The target was a helix-turn-helix protein from Posidoniimonas corsicana.

Target sequence: MAREAEMDEQEAAFADKVRQLMQEQGKSQIELGEQMGVSQSAISNMLSRKCRPQRRTIDRAAEALGVPPTDLWPSYCSDDDSE

Starting nanobody, numbered sequentially along the chain: QVQLQESGGGLVQAGGSLRLSCAASGSISSIRAMGWYRQAPGKEREFVAGINRVGGTIYADSVKGRFTISRDNAKNTVYLQMNSLKPEDTAVYYCAVLDEGVRFYELRNAEAAAYWGQGTQVTVSS

The two are predicted to dock like this:
Amino acid sequence: MAREAEMDEQEAAFADKVRQLMQEQGKSQIELGEQMGVSQSAISNMLSRKCRPQRRTIDRAAEALGVPPTDLWPSYCSDDDSE
Amino acid sequence: QVQLQESGGGLVQAGGSLRLSCAASGSISSIRAMGWYRQAPGKEREFVAGINRVGGTIYADSVKGRFTISRDNAKNTVYLQMNSLKPEDTAVYYCAVLDEGVRFYELRNAEAAAYWGQGTQVTVSS
């Protein structure tokens, strides 16, 4: 129950934080997609919370937006040799 | 080994604009991000703006909306367009390259930089 609610909160917070950063930076979905190597549709789906972001998606978004991955996904683990 | 050459500093009146340039040479294939820092007399060096290979940008709050960092990938040159300058912007401005193995957002800390330019003076008169 608490873990399920916590995961739902991270999904909501991910999309909200990405939108916030895009707005602050004046960055469109097309621009973010170019910087992440995905289509605008993929960005739109990411922001609609249709699925949990993959680690790679979190990494690429964090790099494009210039924030720590933990700002986007608090339970992010950036370690060197874990799967 | 990376060498950085800054240019574009000078004296300008409050409300004016300047554009700084920083050209990188040497072992440039590994450069993942570059940034600008500044140091006013008696103060610590502080982050101003950064840009990475994919075009992501970060800015200090004090310059957001007034300064714009950009990059010419073909020339390995970054630019800092400084508009609406204030006397508080008076400082020596340094270009720097992000250390390998350090994440882009870490450029906010000067310790994240591996290579530094010699600096260019910007003076904003009231």
């Amino acid at each position: 129950m608490a873990r399920e609610a916590e995961m739902d909160e991270q999904e909501a917070a991910f999309a909200d934080k990405v939108r916030q950063l895009m707005q602050e930076q004046g960055k469109s979905q097309i621009e973010l997609g170019e910087q992440m190597g995905v289509s605008q549709s993929a960005i739109s789906n990411m922001l609609s919370r249709k699925c949990r972001p993959q680690r790679r998606t979190i990494d690429r978004a964090a790099e494009a937006l210039g924030v720590p991955p933990t700002d986007l996904w608090p339970s992010y683990c950036s370690d060197d040799d874990s799967e | 080994q990376v060498q950085l050459q800054e240019s574009g500093g000078g004296l300008v009146q409050a409300g004016g604009s300047l554009r700084l340039s920083c050209a990188a040479s040497g072992s440039i294939s590994s450069i993942r991000a570059m940034g600008w820092y500044r140091q006013a007399p008696g103060k610590e060096r502080e982050f101003v703006a950064g840009i990475n290979r994919v075009g992501g940008t970060i800015y200090a709050d004090s310059v957001k909306g007034r300064f714009t960092i950009s990059r010419d990938n073909a020339k390995n040159t970054v630019y800092l367009q400084m508009n609406s300058l204030k006397p508080e912007d008076t400082a020596v401005y340094y270009c720097a390259v992000l250390d390998e193995g350090v994440r882009f957002y870490e450029l906010r800390n000067a310790e994240a930089a591996a290579y530094w330019g010699q600096g260019t003076q910007v003076t904003v008169s009231s």

All structures here were computed, and each mutation's effect was inferred from the predicted interface rather than measured.

## Design 1: Gly55Pro

The Gly55Pro variant's predicted binding fell short of the starting nanobody's. Gly55, in the binder's CDR2, had made a backbone hydrogen bond to the target's helical Gln35, and with proline the complex could not be modelled reliably. Proline's ring may have restricted a backbone that needed some freedom. The starting sequence remained the working design.

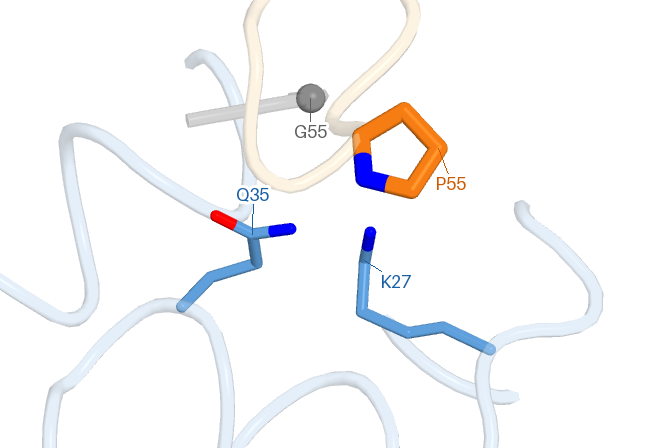
Gly55Pro beside the target's Lys27 and Gln35, with the old residue in gray, the new one in orange and target residues in blue. Only one of the repeated predictions is pictured each time, with dashes for its possible hydrogen bonds; the discussion ignores those that don't recur across predictions.

## Design 2: Gly56Ala

For Gly56Ala, the prediction was an improvement. This CDR2 glycine had only grazed the target's Gln35 and Ala64, whereas alanine's methyl group rested against Ala64. That small hydrophobic contact plausibly outweighed the accompanying loss of the hydrogen bond from the binder's Gly55 to Gln35. Ala56 was carried forward.

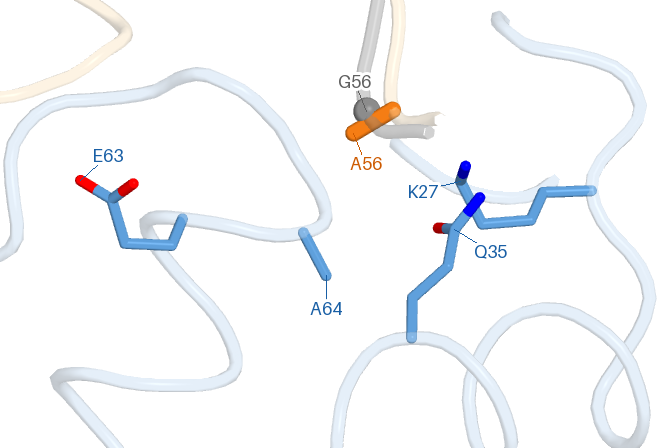
Gly56Ala with the target's Lys27, Gln35, Glu63 and Ala64.

## Design 3: Val54Thr + Arg103Asp + Phe104Asn

Modelled together, Val54Thr + Arg103Asp + Phe104Asn appeared to impair binding severely. The binder's Val54 had leaned on the target's Gln35. In CDR3, Arg103 had formed a salt bridge with the target's Asp59, touched Pro69 and hydrogen-bonded to Tyr76, while Phe104 lay against Gly66 and made a backbone hydrogen bond to Glu63.

No credible arrangement emerged for the variant. Placing a carboxylate opposite the target's Asp59 was an obvious suspect, but two nonpolar side chains had also turned polar, so the blame could not be apportioned. All three were dropped.

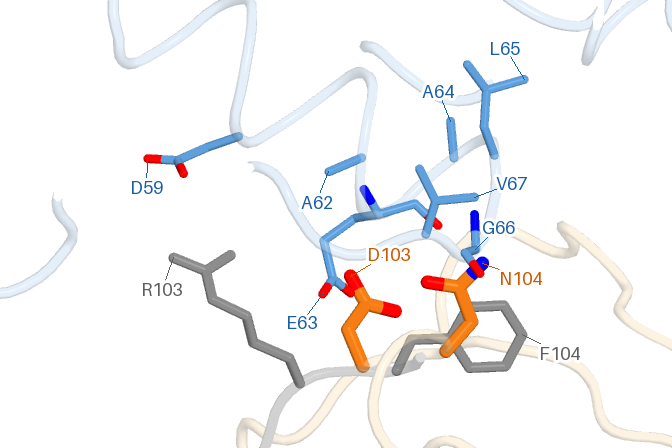
Arg103Asp + Phe104Asn, superimposed on the earlier design's pose, with target residues including Asp59, Glu63 and Gly66.

## Design 4: Val54Asn + Arg108Gln

The predicted binding of Val54Asn + Arg108Gln was far poorer than the working design's. Besides Val54's contact with the target's Gln35, this pair put at risk a hydrogen bond from Arg108, in CDR3, to the backbone of the target's Gly66. The variant's placement was uncertain. Glutamine can donate hydrogen bonds but may have lacked arginine's reach, and asparagine may have been a poor substitute for valine's nonpolar surface. Neither was kept.

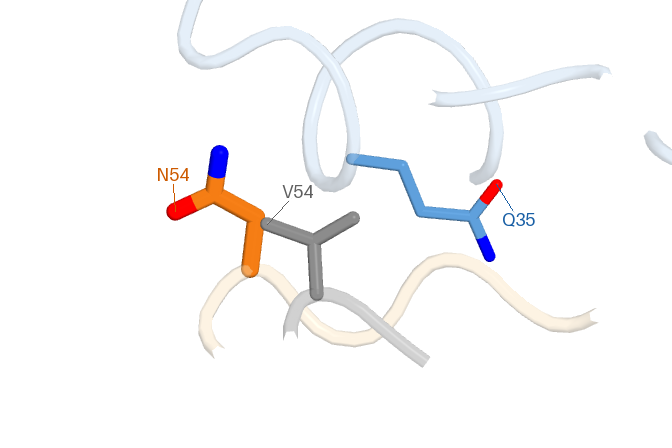
Val54Asn next to the target's Gln35.

## Design 5: Asn109Tyr

Asn109Tyr amounted to a predicted setback. Asn109, in the binder's CDR3, had no persistent contact with the target, yet the tyrosine variant gave no dependable model of the complex. The contacts did not explain the result, and asparagine stayed.

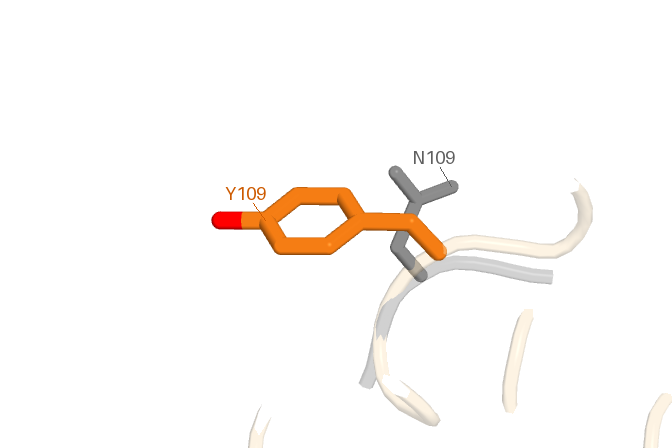
Asn109Tyr, with no target residue close enough to be drawn.

## Design 6: Ile28Thr + Arg32Gly

In the model, Ile28Thr + Arg32Gly appeared to enhance binding. Both positions lay in CDR1, and residue 28 made no steady target contact before or after. Arg32 had formed a salt bridge with the target's Glu63, which glycine gave up, while the binder's Phe104 gained a packing contact with that same glutamate.

Removing the arginine may have let the aromatic ring settle against Glu63, since exposed salt bridges often contribute little once the cost of shedding water is paid. Neither mutation was tested alone, and both entered the working design.

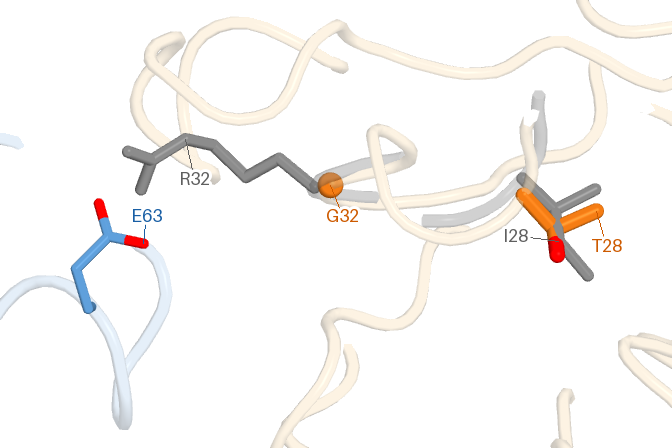
Ile28Thr + Arg32Gly with the target's Glu63.

## Design 7: Asn109Tyr

On this new background, the Asn109Tyr variant's predicted binding trailed the working design's. This time the complex could be modelled, but the binder's tyrosine, like the asparagine before it, found no lasting partner on the target. Any penalty was presumably indirect, and the mutation was set aside.

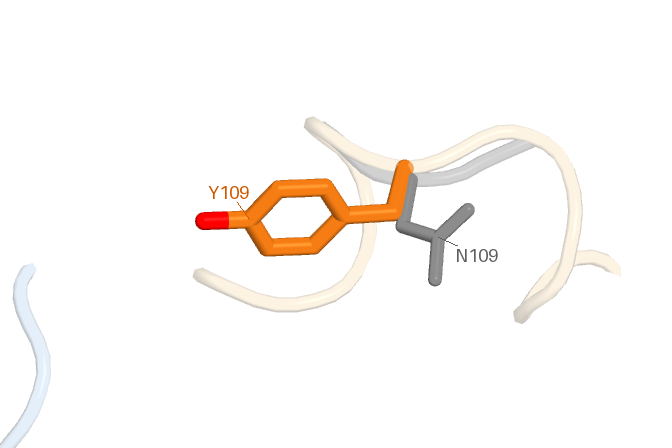
Asn109Tyr, with no target residue within drawing range.

## Design 8: Ala56Ser + Arg103Trp

The computed outcome for Ala56Ser + Arg103Trp was a large setback. The binder's Ala56 had sat against the target's Ala64, and Arg103 had engaged Asp59, Pro69 and Tyr76. The variant could not be positioned with confidence. Tryptophan offers plenty of surface but cannot form a salt bridge, and serine brought a hydroxyl to a nonpolar contact. Either could have contributed, and both were discarded.

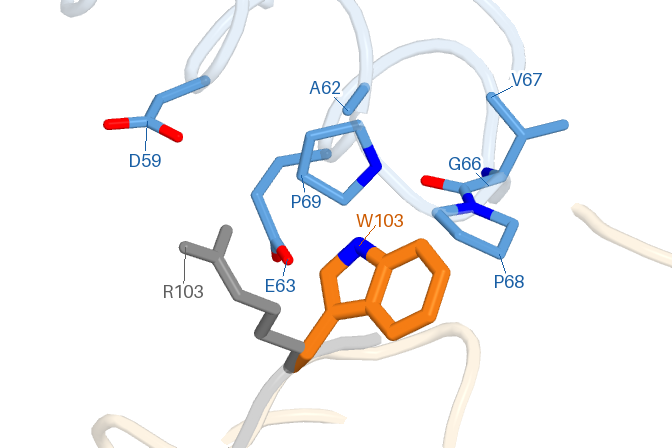
Arg103Trp, overlaid on the earlier design's pose, with target residues including Asp59, Glu63 and Pro69.

## Design 9: Thr57Pro + Ile58Gly

When Thr57Pro + Ile58Gly was modelled, binding appeared to suffer badly. In CDR2, Thr57 had only brushed the target's Gln25, but Ile58 had rested on the loop residue Gly66. No trustworthy complex was obtained. Glycine removed that packing surface, and a proline followed by a glycine may also have distorted this stretch of the binder's backbone. The working design was unchanged.

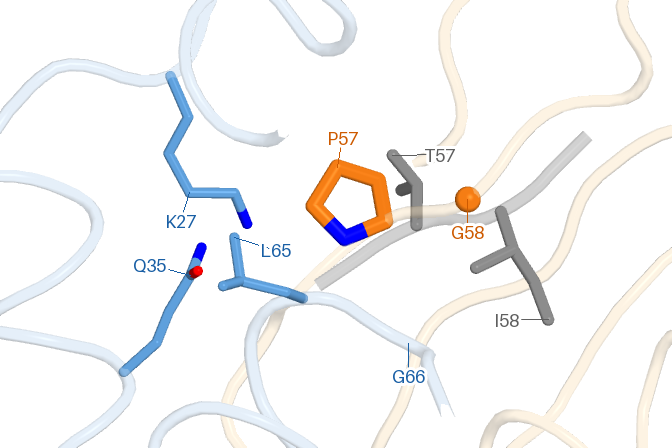
Thr57Pro + Ile58Gly with the target's Lys27, Gln35, Leu65 and Gly66.

## Design 10: Val54Ala

The Val54Ala variant's predicted binding underperformed the working design's. Alanine still touched the target's Gln35, but the surrounding contacts shifted. The binder's Ala56 now also met Gln35 and its Tyr105 reached the target's Gly66, while Ile58 lost its contact with that glycine. The new contacts evidently did not compensate, suggesting that valine's branched, nonpolar side chain seated CDR2 better. Valine was retained.

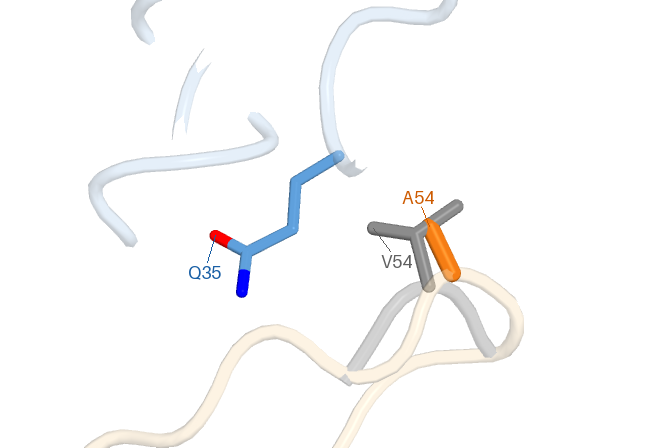
Val54Ala against the target's Gln35.

## Design 11: Arg108Ser

Arg108Ser came out as a major predicted setback. The binder's arginine had hydrogen-bonded to the backbone of the target's Gly66, and with serine there was no well-defined complex. Serine was probably too short to reach that loop. This single mutation showed that the position mattered, and suggested that Arg108Gln could have contributed to the result of design 4. Arginine stayed.

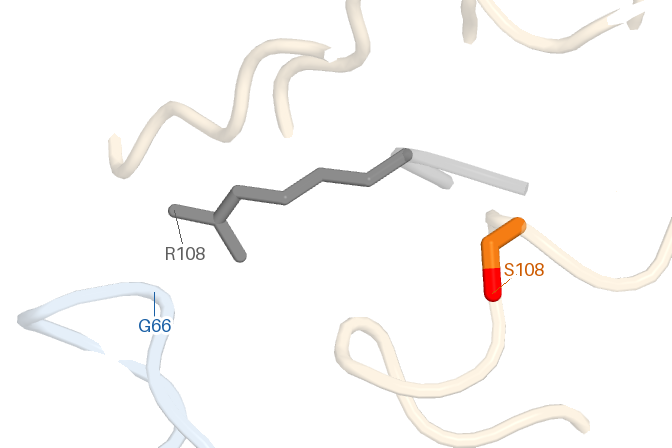
Arg108Ser near the target's Gly66.

## Design 12: Gly55Leu

Gly55Leu, as modelled, appeared to strengthen binding. By this stage the binder's Gly55 only skimmed the target's Gln35, and leucine restored the backbone hydrogen bond to it. Because the contact ran through the main chain, leucine may have helped by favoring a suitable CDR2 conformation. The position clearly had room for a side chain, which pointed to backbone constraints as proline's earlier problem. Leu55 joined the working design.

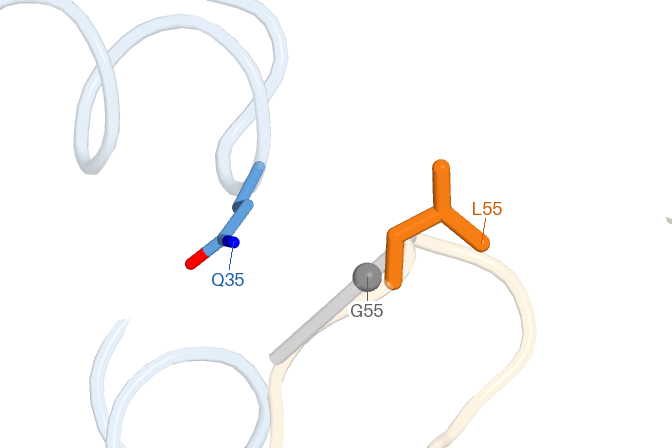
Gly55Leu beside the target's Gln35.

## Design 13: Glu100Ser + Glu106Leu + Asn109Tyr

The predicted binding of Glu100Ser + Glu106Leu + Asn109Tyr surpassed the working design's. None of these CDR3 positions held a steady target contact before or after, so the contacts offered no explanation. Removing two negative charges may have eased the approach to a surface bearing the target's Asp59 and Glu63, or the loop may have been better organized.

Asn109Tyr had twice fared worse alone, so it could have been either a tolerated passenger or useful only in this context. All three were carried forward, with no individual credit.

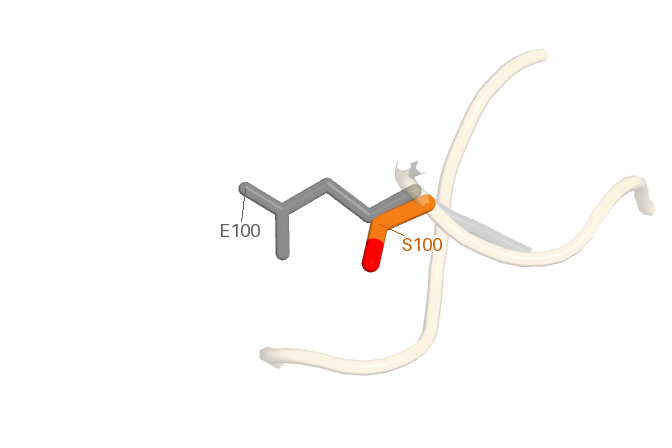
Glu100Ser, with no target residue near enough to appear.

## Design 14: Asn52Asp + Leu55Lys

For Asn52Asp + Leu55Lys, the prediction was a steep decline. Asn52, in CDR2, had hydrogen-bonded to the backbone of the target's Glu63, while Leu55 now made only glancing contact with Gln35. The variant found no convincing placement. Aspartate lacks asparagine's donor group and would bring a negative charge near the target's glutamate, making it the likelier culprit, although lysine's effect was not separated. Both were dropped.

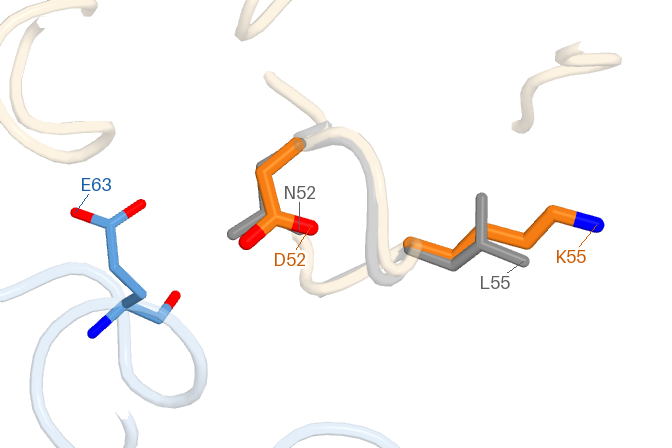
Asn52Asp + Leu55Lys, superimposed on the earlier design's pose, with the target's Glu63.

## Design 15: Tyr105Leu

Modelling Tyr105Leu suggested greatly impaired binding. The binder's Tyr105, in CDR3, had covered the target's loop residues Val67 and Pro68, and the leucine variant yielded no reliable complex. Hydrophobicity alone was apparently insufficient. Aromatic rings stack well against proline, and leucine probably could not supply the same broad, flat face. Tyrosine was kept.

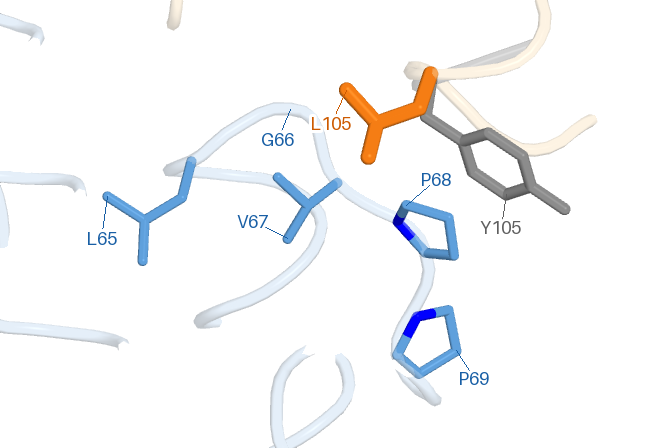
Tyr105Leu, laid over the earlier design's pose, with the target's Leu65 through Pro69.

## Design 16: Arg103Gly

The Arg103Gly variant's predicted binding fell far below the working design's. The binder's arginine had paired with the target's Asp59, lain along Pro69 and Tyr76, and hydrogen-bonded to Tyr76. Glycine could offer none of those side-chain interactions, and the complex became uncertain. This isolated a position previously changed only in combination, and all three replacements were consistent with a need for arginine's charge and reach. The mutation was not adopted.

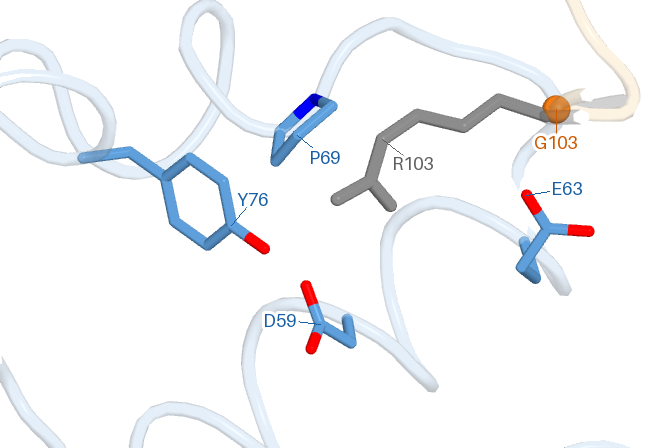
Arg103Gly, overlaid on the earlier design's pose, with the target's Asp59, Glu63, Pro69 and Tyr76.

## The final design and what the target wants

The best design overall was design 13, carrying Ile28Thr + Arg32Gly + Gly55Leu + Gly56Ala + Glu100Ser + Glu106Leu + Asn109Tyr. Its predicted binding was far better than the starting nanobody's, although confidence in the modelled interface was only moderate.

Final sequence: QVQLQESGGGLVQAGGSLRLSCAASGSTSSIGAMGWYRQAPGKEREFVAGINRVLATIYADSVKGRFTISRDNAKNTVYLQMNSLKPEDTAVYYCAVLDSGVRFYLLRYAEAAAYWGQGTQVTVSS

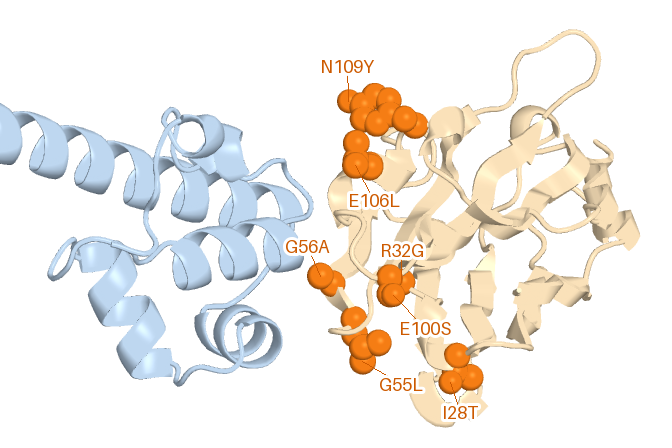
The whole final complex, with the target in pale blue, the binder in pale orange and side chains differing from the start as orange spheres.

The predictions favored a binder whose CDR3 gripped the target from Asp59 through Pro69, extending to Tyr76. That called for a long, positively charged arginine at binder position 103, facing Asp59, Pro69 and Tyr76, and an aromatic tyrosine at 105 over Val67 and Pro68. Between them, Phe104 lay against the target's Glu63 and Gly66 and made a backbone hydrogen bond to Glu63, though it was never varied alone.

In CDR2, the favored arrangement was a neutral hydrogen-bonding Asn52 at the backbone of the target's Glu63, a branched nonpolar Val54 against Gln35, and a small Ala56 against Ala64, with leucine preferred over glycine at 55. The binder's Arg108 and Ile58 also seemed worth preserving, although their contacts with the target's Gly66 were not evident in the final model.

The predictions argued against shortening the binder's Val54, Arg103, Tyr105 or Arg108, and against proline at 55. More tentatively, because the evidence came from combined mutations, they disfavored proline at 57, polar replacements at the nonpolar contacts, and acidic side chains facing the target's Asp59 or Glu63.